Student: What chemical problem does this site on oxidized purine nucleoside triphosphate hydrolase pose?

Tutor: It combines a strand edge, whose backbone needs hydrogen-bond partners, with a helical surface where nonpolar side chains lie among charged ones. A binder has to cover the greasy parts without stranding polar groups away from water.

Student: Here is the target: MRSATLCFLLKENEVLLGMKKKGFGEGKWNGFGGKVEQGESIEAAAVREMREESGVLARGIRKHAELTFIFPKKPEWDQVVHVFVAKEWEGEPVESDEMAPRWFAHKDIPFKSMWVDDKHWLPLVLEGRFVRGTFRFDGDDLLDFEVKTDE

And here is the starting minibinder: DEERERILERARSFAGVREVEFYERDDGRPAFNVVIEGPSAAEAAALLAFLARFPYFFRFRLRPPQ

Modelled complex:
Amino acid sequence: MRSATLCFLLKENEVLLGMKKKGFGEGKWNGFGGKVEQGESIEAAAVREMREESGVLARGIRKHAELTFIFPKKPEWDQVVHVFVAKEWEGEPVESDEMAPRWFAHKDIPFKSMWVDDKHWLPLVLEGRFVRGTFRFDGDDLLDFEVKTDE
Amino acid sequence: DEERERILERARSFAGVREVEFYERDDGRPAFNVVIEGPSAAEAAALLAFLARFPYFFRFRLRPPQ
Repeated sequence: MRSATLCFLLKENEVLLGMKKKGFGEGKWNGFGGKVEQGESIEAAAVREMREESGVLARGIRKHAELTFIFPKKPEWDQVVHVFVAKEWEGEPVESDEMAPRWFAHKDIPFKSMWVDDKHWLPLVLEGRFVRGTFRFDGDDLLDFEVKTDE
Repeated sequence: DEERERILERARSFAGVREVEFYERDDGRPAFNVVIEGPSAAEAAALLAFLARFPYFFRFRLRPPQ
């Protein structure tokens, strides 16, 4: 099963999201991330993708979720997403070819314009919880999911 | 036990929750199966915030509204 990363920058009561400009997930807000490359650590991938997509060098990233996505009709899409947060960074977020960044207050997170699973784990991550989850999809439809939190 | 019964009672009180059952996973760890119908983001967040206080697995089965 392939591994991917997702990284969120956090201010006191805001989170940085990016509008995906093209490709898979185009038109949706998300965190910053992508596929872990061969020979690359998961943490290195999270930092690299954040910089490539936003121009920001994240500092002191902490893992806050491990999410397994299962696609019974397209098992080649199955993946584990490792979710990180960072409260410190160097540089300012800038638009890239792939993402247009914007800060959102937690109450204003645009869940209706995000992947349908995000509302089931992202709020917990923002509260500082570690989330383990499995989400089963048919295309864009969430069939079922299982979650557990740790400290 | 009393904690399980409190979880069942409280979870059943959330809007859109149709069923809640305690069960044992194949790996022997305790879990709750929750059947939920069409929750808003706020309702889903409130339910998960409550359940996240406990060290169990929570499996959600989603049903379309009738």

How do they meet?

Tutor: The structures and binding outcomes here are all predictions, with no experiments behind them. The binder has 66 residues, so numbers above 100 belong to the target. In the binder's third strand, F58 and F60 pair backbones with target V147 and F145, while L62 rests against L142 and F145. Its second helix presents A41, L48 and A52. Binder R25 and R59 form salt bridges with E146 and D144, respectively.

Student: Does the first step, A49S, make it a weaker binder?

Tutor: Not weaker, just equivalent in the prediction. A49, on the second helix, only grazes target L124 and E127. Serine adds a hydrogen bond to E127, which may merely replace one with water, while binder R59 comes near the like-charged R136. The starting design remains the running best.

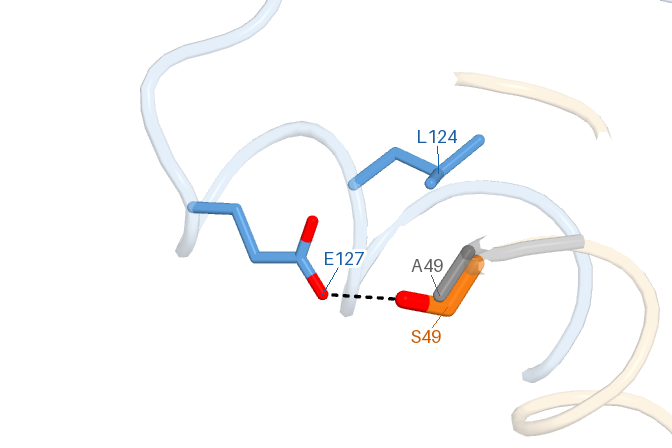
A49S beside target L124 and E127, with the old side chain gray, the new one orange and target residues blue. The close-ups each come from a single predicted structure, whose polar contacts are dashed; the text follows the consensus of the predictions, so the two can differ.

Student: Describe the predicted binding consequence of R63L.

Tutor: Improvement. Neither arginine nor leucine at this third-strand position keeps a lasting contact with the target, so the contacts don't explain the gain. R63L is carried forward.

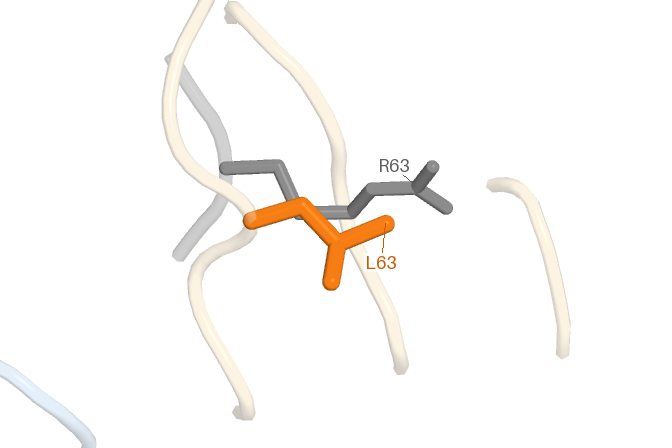
R63L, with no target residue near enough to draw.

Student: Does the variant with A44I, F57L and R61F hold on more tightly?

Tutor: Seemingly not; its predicted grip loosens greatly, and no reliable bound arrangement emerges. Beforehand, helix residue A44 skims target H120, loop residue F57 lies against E146 and K148, and strand residue R61 brushes L143 and D144. A branched isoleucine might crowd the helix face, but no single mutation can be blamed.

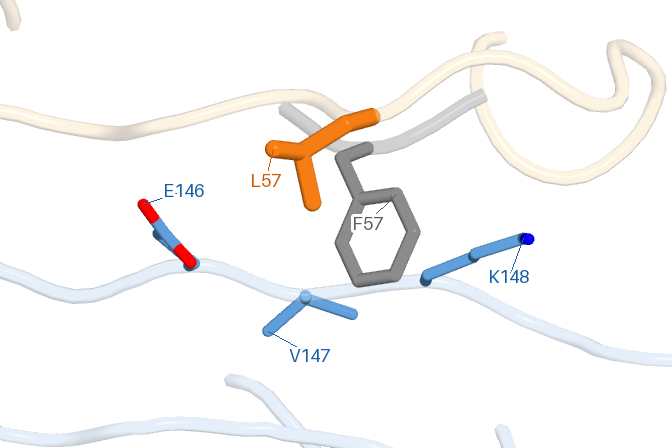
F57L with target E146, V147 and K148.

Student: Should L48M bind worse than the running best?

Tutor: No, it is predicted to bind far better. Leucine here on the second helix contacts target H120; methionine keeps that and also reaches L124 and V147. Its longer, unbranched side chain probably fits more fully between the target's helix and strand. Binder L62 also gains contact with D144. L48M joins R63L in the running best.

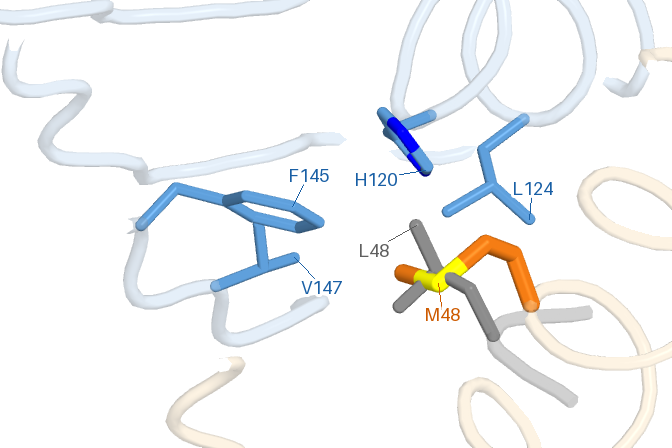
L48M among target H120, L124, F145 and V147.

Student: Might A41P make this a weaker binder?

Tutor: Not weaker; it is computed to be about equivalent. In the second helix, proline sits against target F111 and K119 just as alanine does. Proline often disrupts helices, but is probably tolerated this near the helix's beginning. The running best is unchanged.

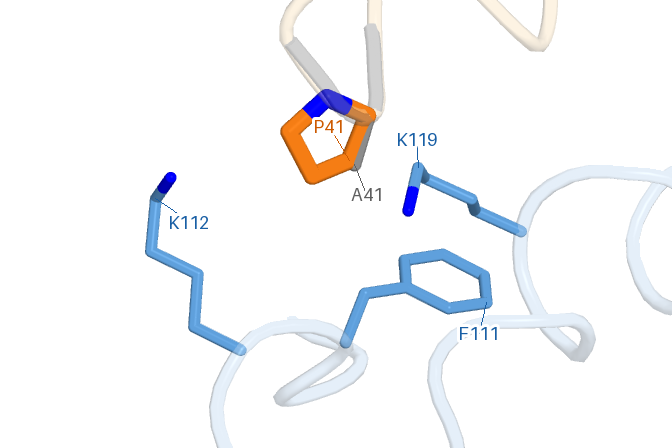
A41P beside target F111, K112 and K119.

Student: What is predicted for A46F, M48L and R59D together?

Tutor: Decline, and a large one, with the binder docking differently. Helix position 46 stays off the target. Leucine at 48 touches H120 and F145 but gives up L124 and V147, undoing an earlier gain. In the third strand, R59 lies against target E146, whereas aspartate, though touching K148, brings negative charge close to that glutamate. Poorer packing and repulsion could both contribute.

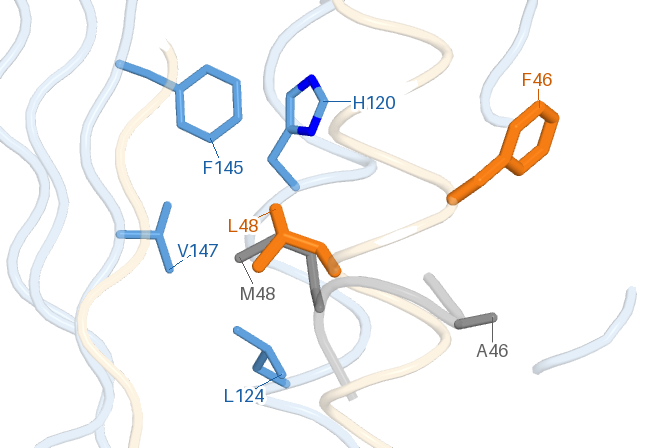
M48L and A46F with target H120, L124, F145 and V147.

Student: Does A52D hold the target more tightly?

Tutor: Seemingly not; its modelled grip loosens sharply. A52, on the second helix, nestles against target L124, R129 and T149, with a backbone hydrogen bond to R129. With aspartate, the binder has no dependable placement. The spot probably lacks the room or the water that a carboxylate needs.

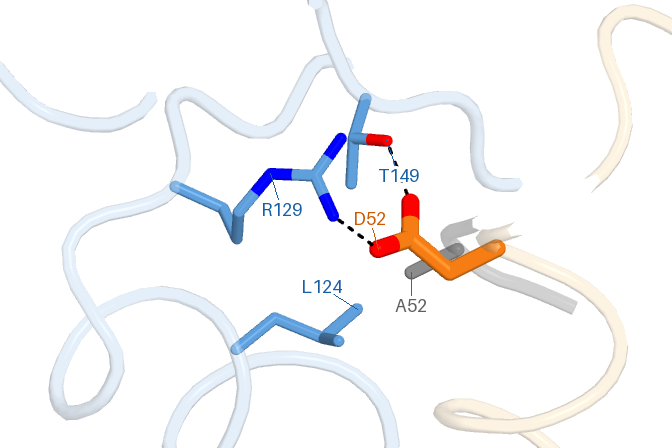
A52D among target L124, R129 and T149.

Student: In deciding what to keep, should we expect L62A to bind worse than the running best?

Tutor: Yes, far worse, by prediction. From the third strand, leucine covers target L142, D144 and F145, while alanine scarcely reaches L143. Shortening the side chain likely uncovers a nonpolar patch that secures this end of the strand pairing.

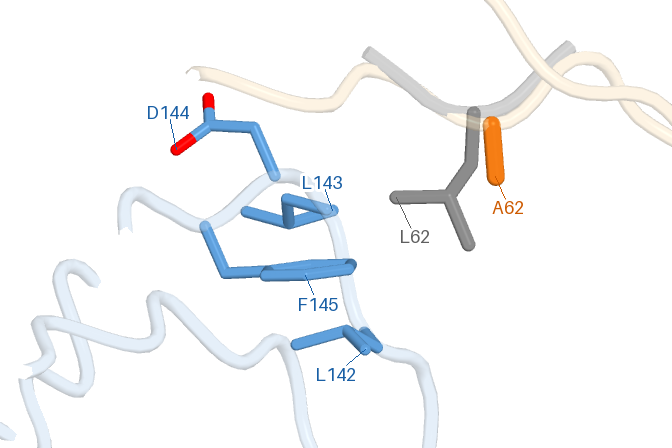
L62A beside target L142, L143, D144 and F145.

Student: Do M48W, Y56D and F58W make a weaker binder?

Tutor: Yes, a much weaker one in the prediction, with no trustworthy docking. In the running best, M48 fits against target H120, L124 and V147, loop residue Y56 grazes V147 and K148, and F58 pairs backbones with V147. Bulky tryptophans or the new charge might upset that fit, but their effects can't be separated.

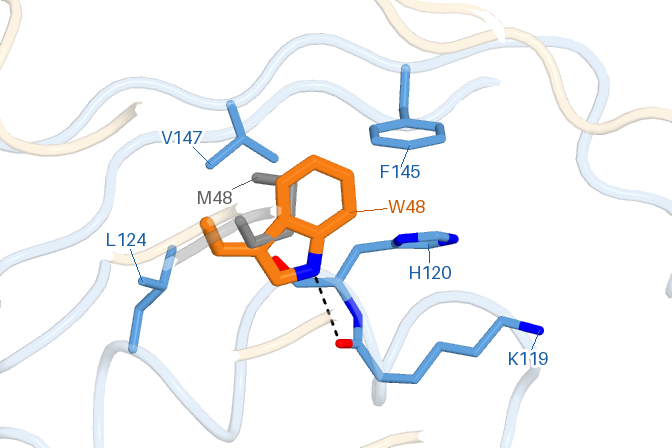
M48W with target K119, H120, L124, F145 and V147.

Student: Give me a verdict on the computed effect of N33E, A41P and F57T.

Tutor: Improvement. Position 33, in the second strand, has no stable target contact either way. P41 keeps alanine's contacts with F111 and K119, and threonine in the loop retains E146 but loses K148. Meanwhile the binder's tail engages: P65 settles against target L143, and Q66 forms a backbone hydrogen bond with L142. That may extend the strand pairing. A41P alone is neutral, but which mutation or combination helps is unresolved. All three are carried forward.

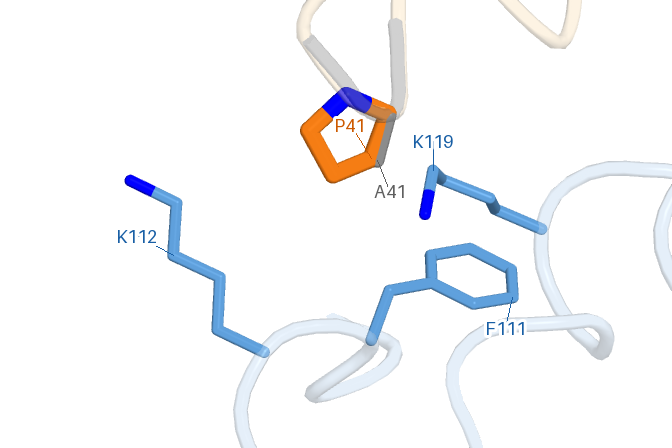
A41P with target F111, K112 and K119.

Student: Does L62K hold on more tightly?

Tutor: Seemingly not; its predicted grip loosens. Lysine hydrogen-bonds to the backbone of target L142, but leucine's packing against L142, D144 and F145 goes, as do the tail contacts of P65 and Q66. A polar bond apparently cannot repay those losses.

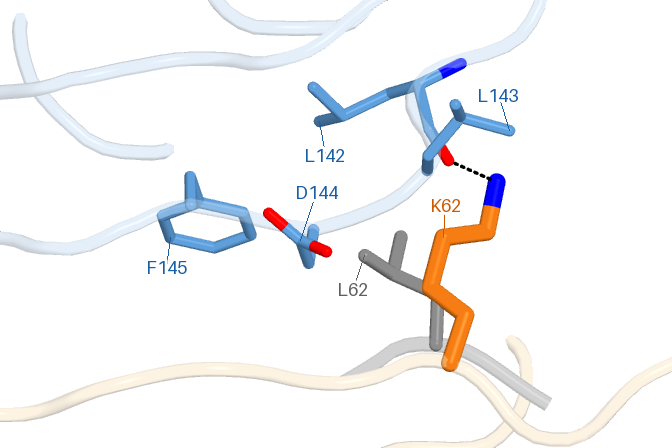
L62K beside target L142, L143, D144 and F145.

Student: Should A49L bind worse than the running best?

Tutor: No, it is expected to bind about the same. Leucine turns alanine's glancing touch on target L124 and E127 into proper packing, while P41 gains K112 and M48 gains F145. However, A52 loses packing with R129, and R59 with E146. The changes may cancel, and alanine stays.

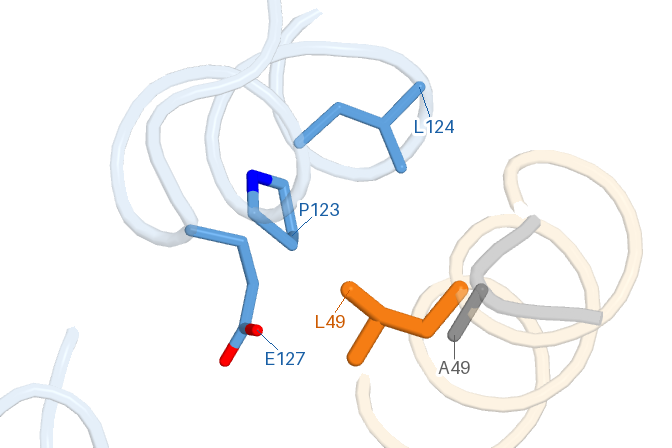
A49L near target P123, L124 and E127.

Student: I wonder whether R25P, P55K and R59H weaken binding.

Tutor: Yes, the predicted weakening is large. Proline in the first strand removes R25's salt bridge to target E146. Histidine at 59 still touches E146 but is usually uncharged. In the loop, P55 brushes K148, whereas lysine meets E151. Losing positive charge around E146 is a plausible cause, as is proline distorting the strand, though neither is isolated.

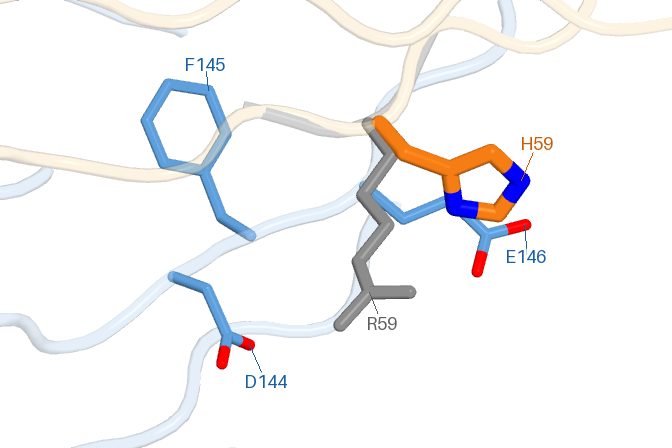
R59H with target D144, F145 and E146.

Student: What is the predicted consequence of I36L?

Tutor: None. Isoleucine, in the second strand, lies at the fringe of target H120 and F145. Leucine makes fuller contact with F145, and R59 forms a salt bridge with D144, but L62 loses its contact with D144. It looks like an even trade, so I36 stays.

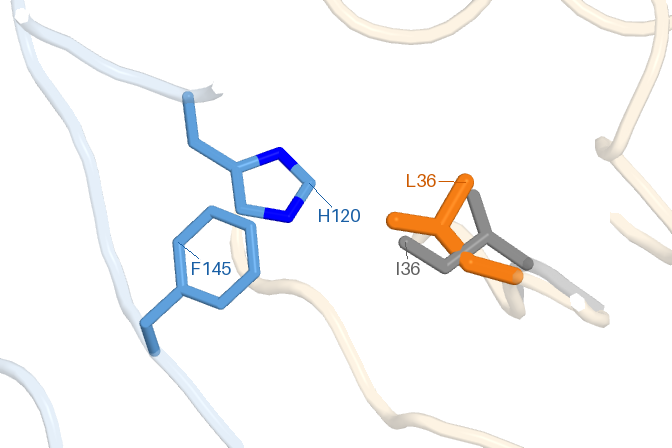
I36L near target H120 and F145.

Student: Does L62A, made on the present running best, hold on more tightly?

Tutor: Seemingly not; its computed grip again loosens greatly. A62 makes a backbone hydrogen bond with target L143, but the packing against L142, D144 and F145 disappears, along with the P65 and Q66 contacts. This strengthens the inference that nonpolar bulk matters here.

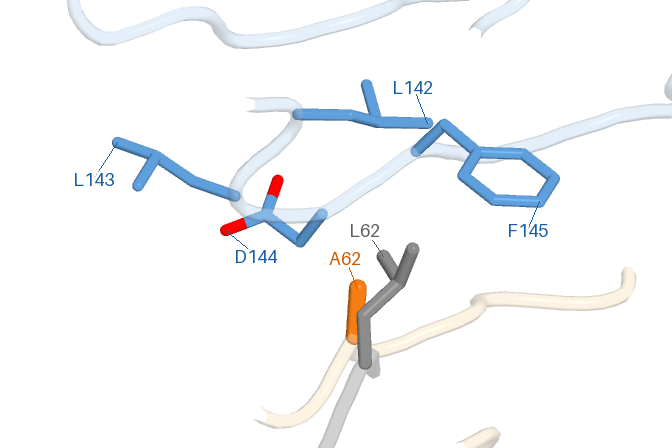
L62A with target L142, L143, D144 and F145.

Student: Should we expect E5R to bind worse than the running best?

Tutor: No, the prediction is about the same. Neither residue at this first-helix position holds a contact with the target, which probably explains why reversing the charge matters little. E5 stays.

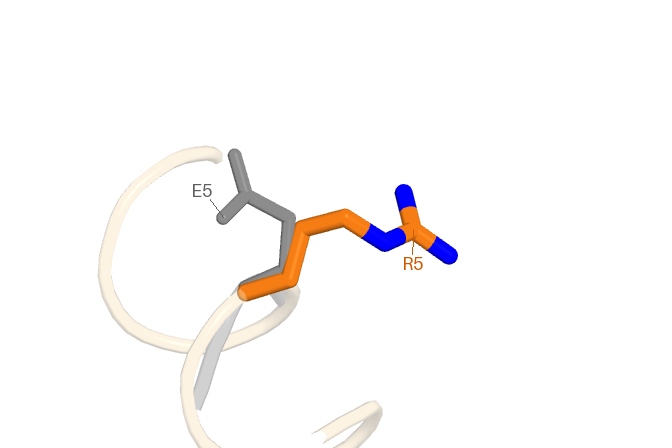
E5R, with no target residue close enough to show.

Student: Do P41W, M48W and P55E make a weaker binder?

Tutor: Yes, far weaker, as modelled. W41 adds target P123 to F111 and K119, W48 touches the same residues as methionine, and E55 only skims K148 and D150. Yet along the helix, A44 loses packing with K119, A45 with P123, and A52 with R129. R59 gains a salt bridge with D144 but nears the positive R136. The large rings may prop the helix away from the target, though no mutation is tested alone.

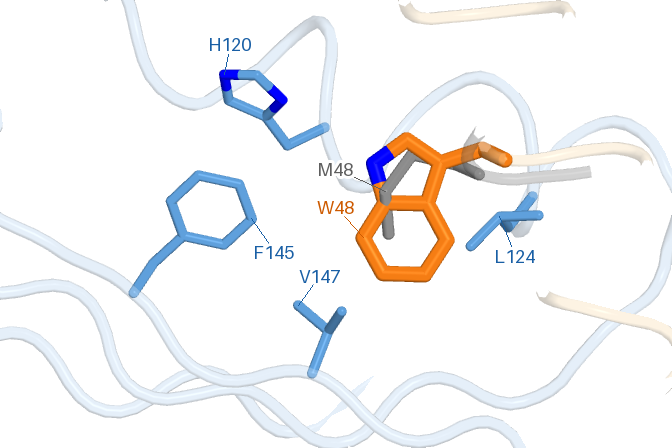
M48W among target H120, L124, F145 and V147.

Student: What verdict describes the prediction for A44V, M48A and T57F?

Tutor: Decline, a steep one, leaving no credible bound structure. Beforehand, A44 touches target K119, M48 spans H120, L124 and V147, and T57 meets E146. Earlier designs accommodate F57, so suspicion falls on a cavity at 48 or crowding at 44, without settling between them.

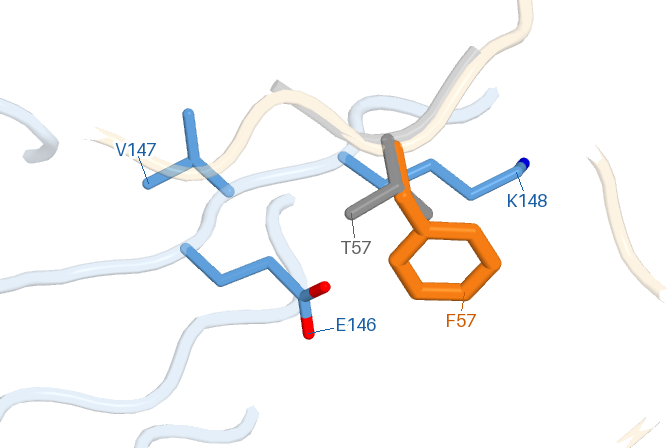
T57F beside target E146, V147 and K148.

Student: Which design comes out best overall?

Tutor: The one carrying N33E, A41P, L48M, F57T and R63L, which has a confidently modelled interface and is predicted to bind far better than the start. Its sequence is: DEERERILERARSFAGVREVEFYERDDGRPAFEVVIEGPSPAEAAALMAFLARFPYTFRFRLLPPQ

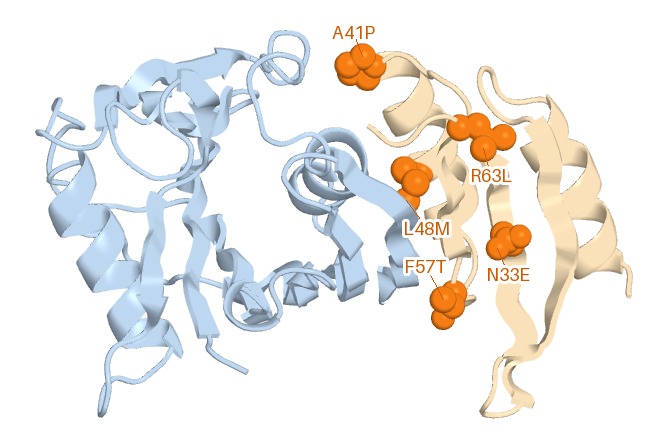
The whole final complex, with the target pale blue, the binder pale orange and side chains that differ from the start as orange spheres.

Student: So what does this target want from a binder?

Tutor: The predictions favor a paired strand beside a closely fitting helix. Binder F58, F60 and Q66 bond through their backbones to target V147, F145 and L142, with leucine at 62 supplying nonpolar cover. On the helix, they favor flexible methionine at 48 against H120, L124 and V147, and compact residues around it: alanine or proline at 41, alanine at 52 and, less certainly, at 44 and 45. Arginines at 25 and 59 appear to suit the acidic E146, though that evidence comes from combined mutations. Positions 5, 36 and 49 tolerate the substitutions tried.

The predictions argue against shortening or charging position 62 and against aspartate at 52. More tentatively, they disfavor tryptophan or alanine at 48, branched residues at 44, and negative charge facing E146.